Nanobody mutants against a Vibrio OmpR/PhoB-type domain-containing protein

The target is an OmpR/PhoB-type domain-containing protein from Vibrio, possibly just one domain of it.

Target sequence: MNNEIYLGDLTLDTETRNITNKQGNKIHLRPHLFAVLCLLLENPGQPVPRKDIVSVCWDNQPMPTQALTNVVYYLRNVFIRLRVSNIKIVTIPRYGYTLFIIPNTDERDRLASEKHPKASTQQLSSAHSGE

Starting nanobody, numbered sequentially rather than by an antibody scheme: DVQLVESGGGLVQPGGSLRLSCAASGDISRVFRMGWYRQAPGKQRELVATISIADFAKYADSVKGRFTISRDNAKNTVYLQMNSLRPEDTAVYYCNAKSFGNYINGLDYWGQGTLVTVSS

The predicted pose of the binder on its target:
Amino acid sequence: MNNEIYLGDLTLDTETRNITNKQGNKIHLRPHLFAVLCLLLENPGQPVPRKDIVSVCWDNQPMPTQALTNVVYYLRNVFIRLRVSNIKIVTIPRYGYTLFIIPNTDERDRLASEKHPKASTQQLSSAHSGE
Amino acid sequence: DVQLVESGGGLVQPGGSLRLSCAASGDISRVFRMGWYRQAPGKQRELVATISIADFAKYADSVKGRFTISRDNAKNTVYLQMNSLRPEDTAVYYCNAKSFGNYINGLDYWGQGTLVTVSS
Repeated sequence: MNNEIYLGDLTLDTETRNITNKQGNKIHLRPHLFAVLCLLLENPGQPVPRKDIVSVCWDNQPMPTQALTNVVYYLRNVFIRLRVSNIKIVTIPRYGYTLFIIPNTDERDRLASEKHPKASTQQLSSAHSGE
Repeated sequence: DVQLVESGGGLVQPGGSLRLSCAASGDISRVFRMGWYRQAPGKQRELVATISIADFAKYADSVKGRFTISRDNAKNTVYLQMNSLRPEDTAVYYCNAKSFGNYINGLDYWGQGTLVTVSS
């Protein structure tokens, strides 16, 4: 397993707990931020219950009710500060959180430009049969 | 794609030790979890241990205190140190890696397996 994990436009350094965007902007994640982010990444697209996140990341210790909510809020701000839009943490009300990694804007724009009819475009012999 | 090569299996007496290695190659920069599973004849494959990018280690209850998973990122290798081996640990041990493939779900990669036999 590599020290650096690639998440599209982000690089996560697991030894230093630094997260870096492709422009080289770097933010250090405190231990709970890093732990929660990693746990959600390990369950991509899968809801993770609050109790499981707390059990793993706070080692079942008592903690303020808002601690996890605050960590998630801070993580969302990290993504904003790094100008990253292809990773989202979604709140599942009364249950927990899910992390999604989605296609970035450049991929979306490329796909959209391929779909634009640019004049009488030569279609391949296999027609678009009823989109 | 991720390729996994296991090594270190063999025949050992009860109470003995073995260390399994799993070397990963290919598109490993998206691997976020590696681990070991085992399958004895006639049984379902079961989790033995995993290690995550945050060094979260998980163990099956049957191996806690006896087995230790670790990693060497310079070699892209994960190890399973197996101590105090018992006959019921006899199985084919498979390395597993999970990576971010399509973003909706992770992709699982498996090695070919290495046989561990614990008998007198």

Every structure and binding outcome here is computed, and none has been measured.

The first mutant, F32->A/F56->D, replaces phenylalanines in the binder's CDR1 and CDR2. The starting design serves as the current lead and has no reliable pose, so neither residue has an assignable contact. Relative to that lead, the pair is likely detrimental to binding. The mutant also fails to dock convincingly, leaving no contacts to explain the result, and it is dropped.

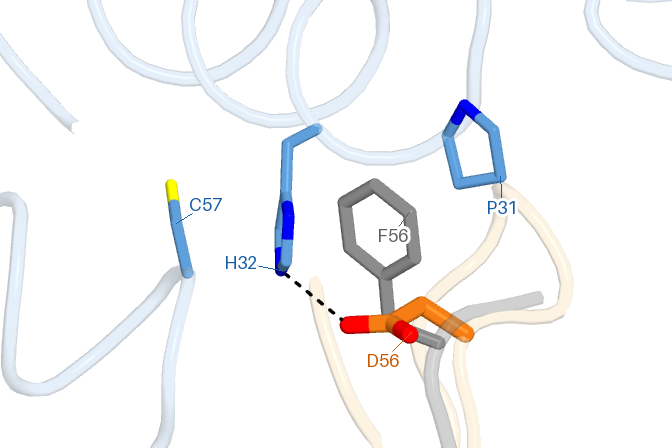
F56->D near target P31, H32 and C57, with the old binder laid onto the new pose, the old side chain in gray, the new one in orange and target residues in blue. Here and below, any dashes link polar atoms that lie close in one sampled model; a bond that most other predictions lack is treated as absent in the text.

S29->L/S52->P changes two binder serines, in CDR1 and CDR2, again with no known target partners. My guess from the modelling is that it weakens binding. There is still no dependable pose. Proline restricts the backbone and could disturb CDR2, but the two mutations cannot be separated, and the starting design remains the lead.

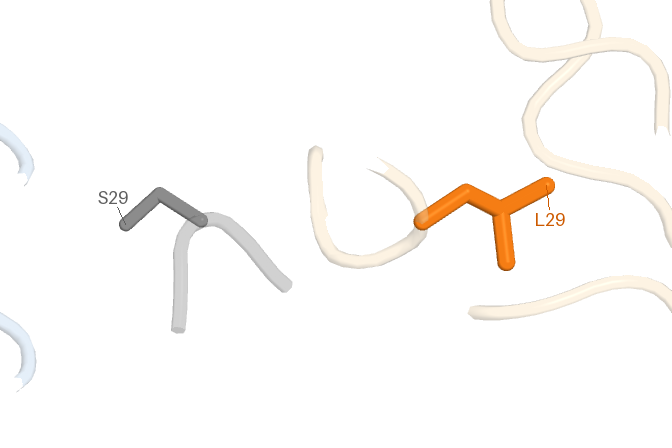
S29->L, with the old binder laid onto the new pose and no target residue close enough to be drawn.

F32->I alone swaps the CDR1 ring, whose contacts are still undefined, for a branched aliphatic side chain. The predicted binding verdict is improved. A credible pose appears, with binder I32 resting against E42 on a target helix. A slimmer side chain that is still hydrophobic may fit where the ring does not. This mutant becomes the current lead.

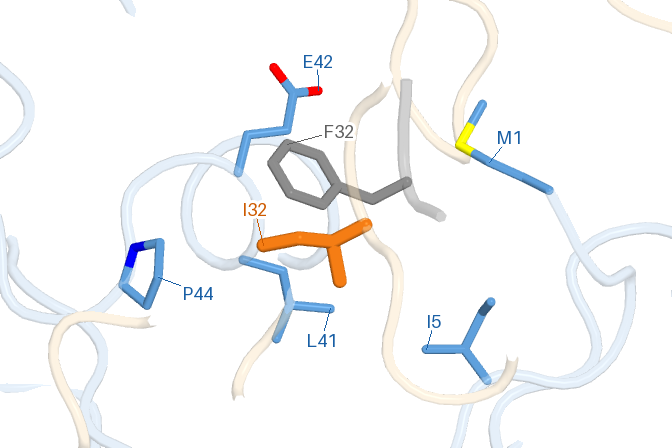
F32->I with target M1, I5, L41, E42 and P44.

K98->R/G106->A alters CDR3, where binder K98 only grazes target E42 and binder G106 only grazes target P44. Owing to the pair, the complex is predicted to strengthen. The pose shifts, R98 hydrogen-bonds to the backbone of target E42, and A106 packs against target P44. Arginine offers more hydrogen-bond donors and alanine adds a small nonpolar surface, so either could be responsible. Both are carried forward.

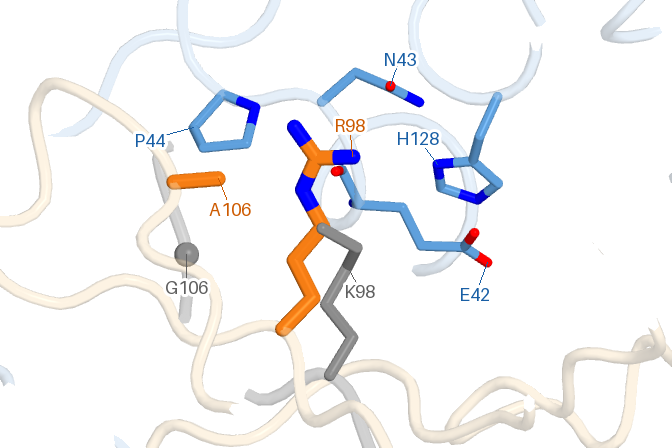
K98->R and G106->A with target E42, N43, P44 and H128.

R33->N replaces the CDR1 arginine that forms a salt bridge with target E42. With it introduced, the computed affinity falls sharply. N33 makes only glancing contact with target M1 and E42, and a new contact between binder F56 and target L39 does not compensate. A short, neutral amide cannot pair with the glutamate's charge as arginine does, which probably explains the loss. The lead keeps R33.

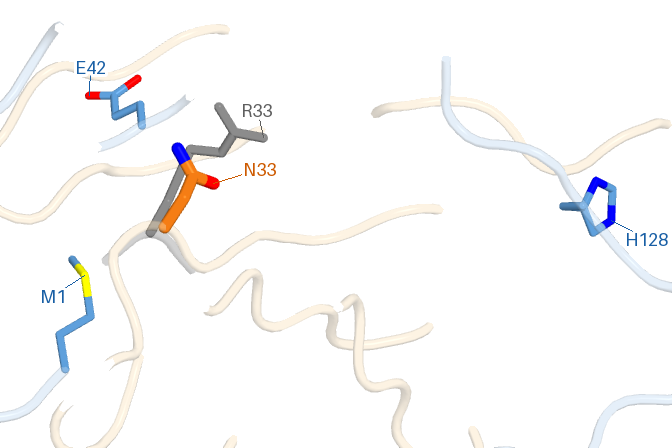
R33->N with target M1, E42 and H128.

I28->R/Y103->V/D108->Y spans CDR1 and CDR3. In the current lead, binder I28 lies against target N2, Y103 covers target I101 and P103, and D108 just reaches target T121. The modelled interface after these mutations is plausibly less stable. R28 only brushes target N2 and I5, V103 sits on target F100 and I101 without reaching P103, and Y108 finds no steady partner. The binder's own F100 also loses target P44. Poorer packing at several sites is a reasonable explanation, and none of the three mutations is kept.

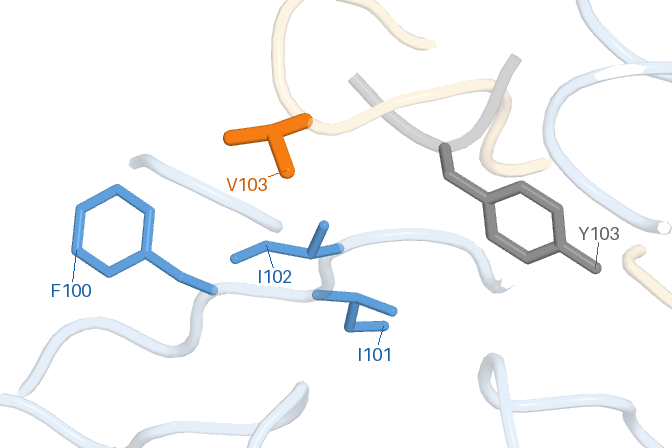
Y103->V with target F100, I101 and I102, the old binder laid onto the new pose.

F56->N/Y103->R replaces two binder aromatics, F56 on target A35, V56 and C57, and Y103 on target I101 and P103. Relative to the current lead, it is likely very detrimental to binding. The binder no longer has a reliable pose. Both rings cover largely nonpolar surface, which an amide and a charged side chain would suit poorly, though the blame cannot be divided. The lead is unchanged.

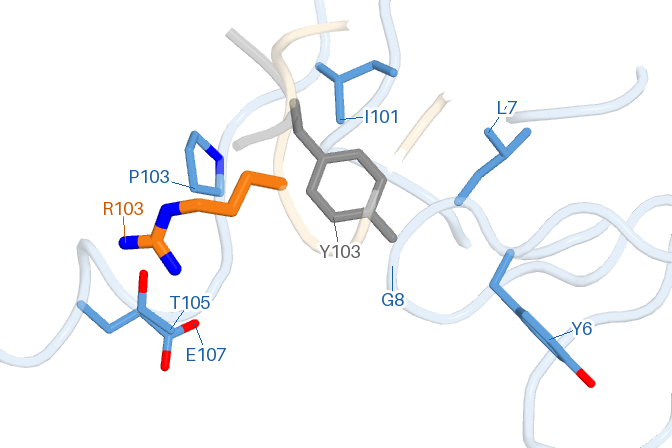
Y103->R with target Y6, L7, G8, I101, P103, T105 and E107.

I32->M/I53->V/F56->I exchanges three hydrophobic binder residues. I32 contacts target L41 and E42, I53 contacts target I5, T14 and C38, and F56 contacts target A35, V56 and C57. My guess from the modelling is that the set strengthens binding. M32 keeps L41 and E42 and adds target I5 and C38, while V53 meets target M1, T14 and C38, and I56 retains only target V56. Binder R98 gains a hydrogen bond to target N43 as A106 eases off target P44. Flexible methionine may fill the space between the target's strand and helix more fully, but its effect is not isolated. All three mutations enter the lead.

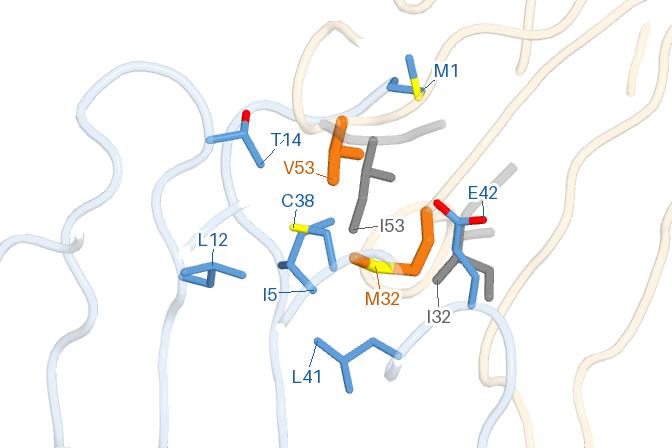
I53->V and I32->M with target M1, I5, L12, T14, C38, L41 and E42.

I56->V/A106->L shortens the CDR2 residue lying on target V56 and enlarges the CDR3 residue that now skims target E42 and P44. The predicted binding verdict is much worsened. Binder V56 keeps the same partner and L106 presses against E42 and P44, but the pose moves. Binder N73 and N76 gain hydrogen bonds to the backbone of target M1, and V53 reaches target I5. Meanwhile binder I28 loses target N2, and S29 loses both its packing and its backbone hydrogen bond with target Y6. The leucine may push the binder out of place, costing more than the added contacts return. The mutant is dropped.

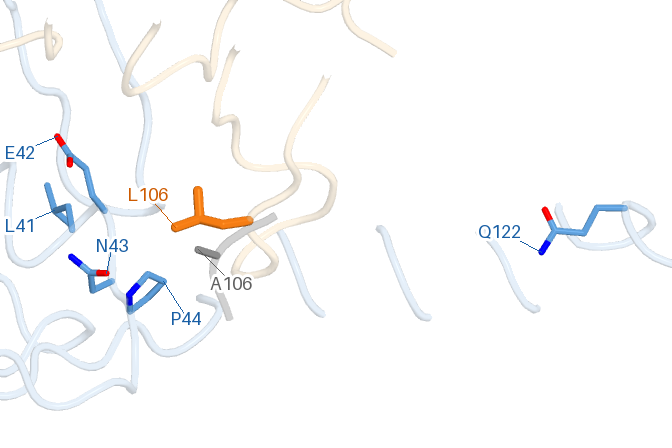
A106->L with target L41, E42, N43, P44 and Q122.

I56->L/Y109->F changes the same CDR2 isoleucine on target V56, together with a CDR3 tyrosine that has no steady target contact. Owing to the pair, the complex is expected to weaken. Binder L56 touches target C57 as well as V56, and F109 stays off the target. These contacts do not explain the decline, and the current lead stands.

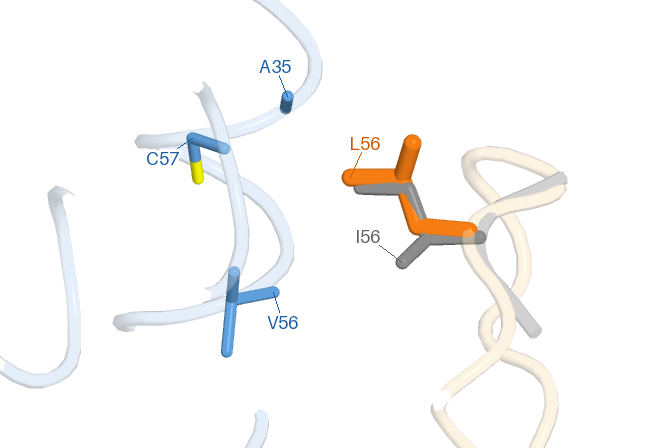
I56->L with target A35, V56 and C57.

A106->V/L107->F enlarges adjacent CDR3 residues, of which A106 lightly touches target E42 and P44, and L107 target H116 and K118. With these introduced, the computed affinity falls steeply. V106 packs against target P44, F107 against target A119 and V53 against target I5, but the pose shifts. Binder R98 loses its hydrogen bond to target N43, binder F100 leaves target L41, and Y103 leaves target I101. As with leucine, extra bulk at 106 may displace more useful contacts, although F107 could also contribute. Neither mutation is kept.

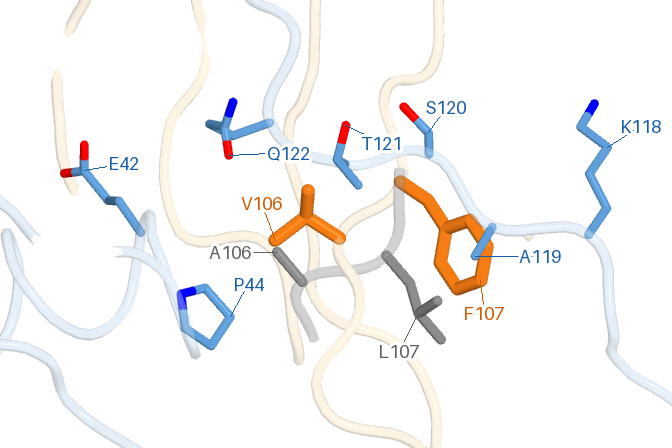
A106->V and L107->F with target E42, P44, K118, A119, S120, T121 and Q122.

S29->G/D108->L pairs a CDR1 mutation with one in CDR3. Binder S29 packs against target Y6 and shares a backbone-to-backbone hydrogen bond with it, while D108 is only marginally in contact with target T121 and Q122. The modelled interface afterwards is plausibly more stable. G29 keeps the hydrogen bond without the packing, and L108 has no steady partner. Glycine might let the loop settle more easily against the target strand, but the contacts show no clear source for the gain. This mutant becomes the current lead.

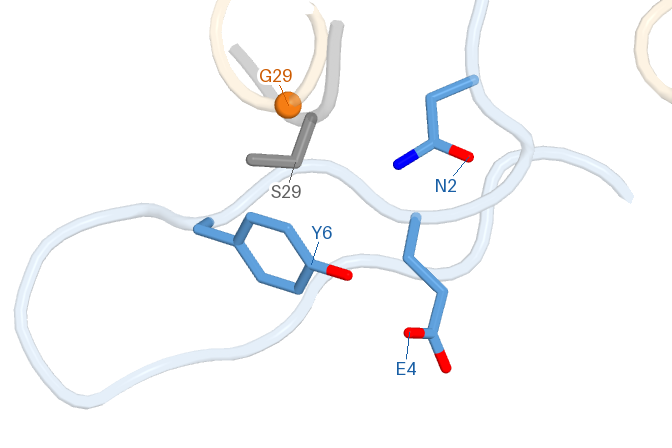
S29->G with target N2, E4 and Y6.

D55->G/I104->Y changes a CDR2 aspartate with no steady target contact and a CDR3 isoleucine that grazes target P44 and G45. Relative to the current lead, it is likely very detrimental to binding. G55 still has no partner, whereas Y104 packs on target I101, P103 and E107 and hydrogen-bonds to E107 and the backbone of G8. The pose shifts, bringing binder R30, I56 and A74 onto target I5, A35 and N2 respectively, and separating binder D27 from the like charge of target E114. However, binder I28 loses target N2 and G29 loses its backbone bond to target Y6. The tyrosine may make its contacts at the expense of this CDR1 attachment. The mutant is dropped.

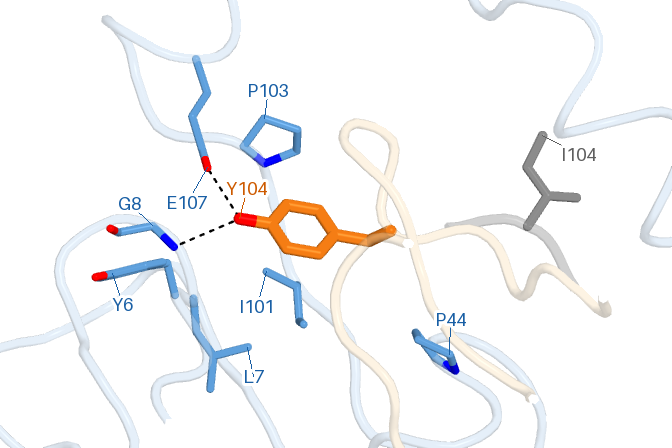
I104->Y with target Y6, L7, G8, P44, I101, P103 and E107, the old binder laid onto the new pose.

R33->V/Y103->L replaces the binder arginine that packs against and forms a salt bridge with target E42, and the tyrosine lying over target I101, P103 and E107. My guess from the modelling is that it greatly weakens binding. V33 still touches E42 but has no charge to offer, and L103 contacts target L111 instead. Like-charge pairs between binder D27 and target E114, and binder R30 and target R110, disappear without rescuing the mutant. Losing the salt bridge and the ring's packing probably dominates, in line with the earlier substitutions at both positions. The lead is retained.

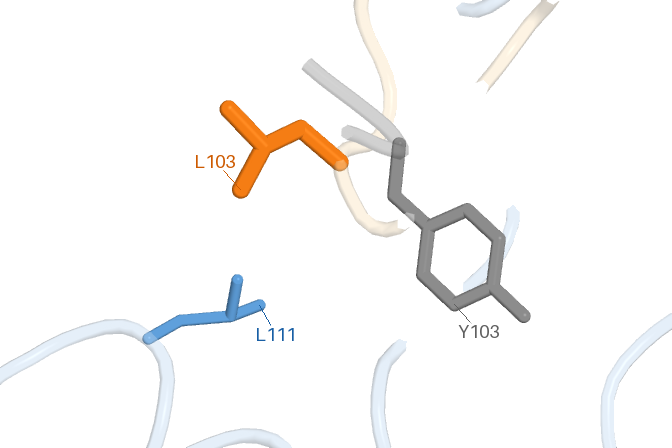
Y103->L with target L111, the old binder laid onto the new pose.

S52->V/I104->Y changes binder S52, which skims target M1 and E42, and I104, which skims target P44 and G45. The predicted binding verdict is much worsened. No reliable pose remains, so there are no new contacts to interpret. Both mutants carrying Y104 fare badly, suggesting that the large ring is hard to accommodate, but each has a second mutation. This one is dropped too.

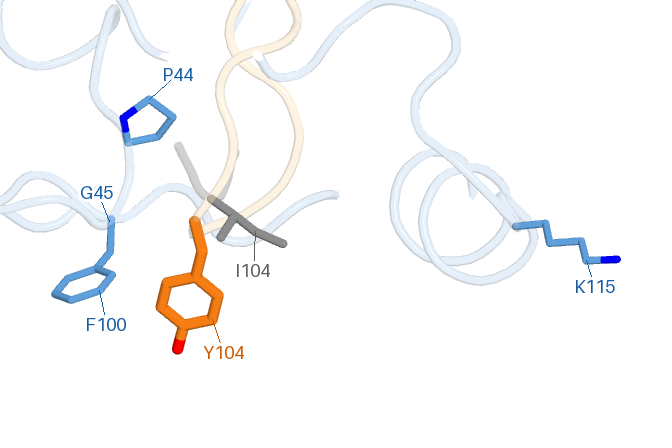
I104->Y with target P44, G45, F100 and K115.

The best design overall is the lead reached with S29->G/D108->L. It differs from the start by S29->G/F32->M/I53->V/F56->I/K98->R/G106->A/D108->L, has a confidently modelled interface and is predicted to bind far better.

Final sequence: DVQLVESGGGLVQPGGSLRLSCAASGDIGRVMRMGWYRQAPGKQRELVATISVADIAKYADSVKGRFTISRDNAKNTVYLQMNSLRPEDTAVYYCNARSFGNYINALLYWGQGTLVTVSS

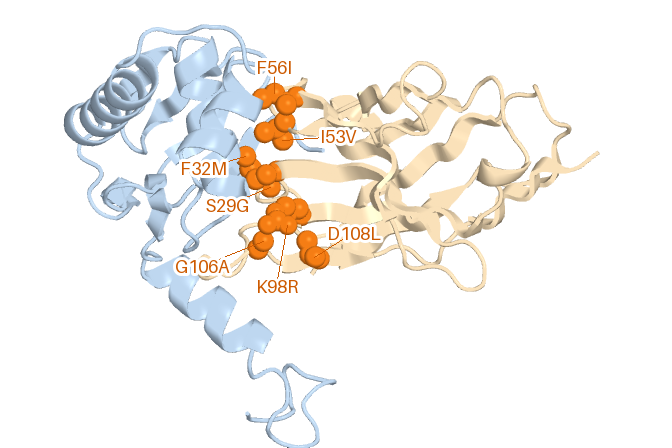
The whole final complex, with the target in pale blue, the binder in pale orange and the side chains that differ from the start as orange spheres.

Against this target, the predictions favor a hydrophobic center. An aliphatic side chain at binder position 32, methionine in the best design, covers target I5, C38, L41 and E42. Binder V53 and A54 join it around target C38, I56 meets target V56, and binder F100 spans target I5, L7, L41, P44 and I101. A54 and F100 are never varied, so their importance is inferred from contacts alone. At 103, tyrosine over target I101 and P103 is preferred, since every mutant with valine, leucine or arginine there fares worse.

Around that center, the predictions favor arginine at binder 33 for the salt bridge to target E42, the best-supported polar contact. Arginine at 98 hydrogen-bonds to target N43 and the E42 backbone, and a small residue at 29 keeps a backbone bond to target Y6. Binder D27 also forms a salt bridge with target R110, though that position is untested.

The predictions argue against removing the charge at binder 33 and, less firmly because the mutations come in combination, against polar residues at 56, anything larger than alanine at 106, and tyrosine at 104. Extra local contacts are worth little here when they shift the pose and break the attachments that CDR1 and CDR3 already have.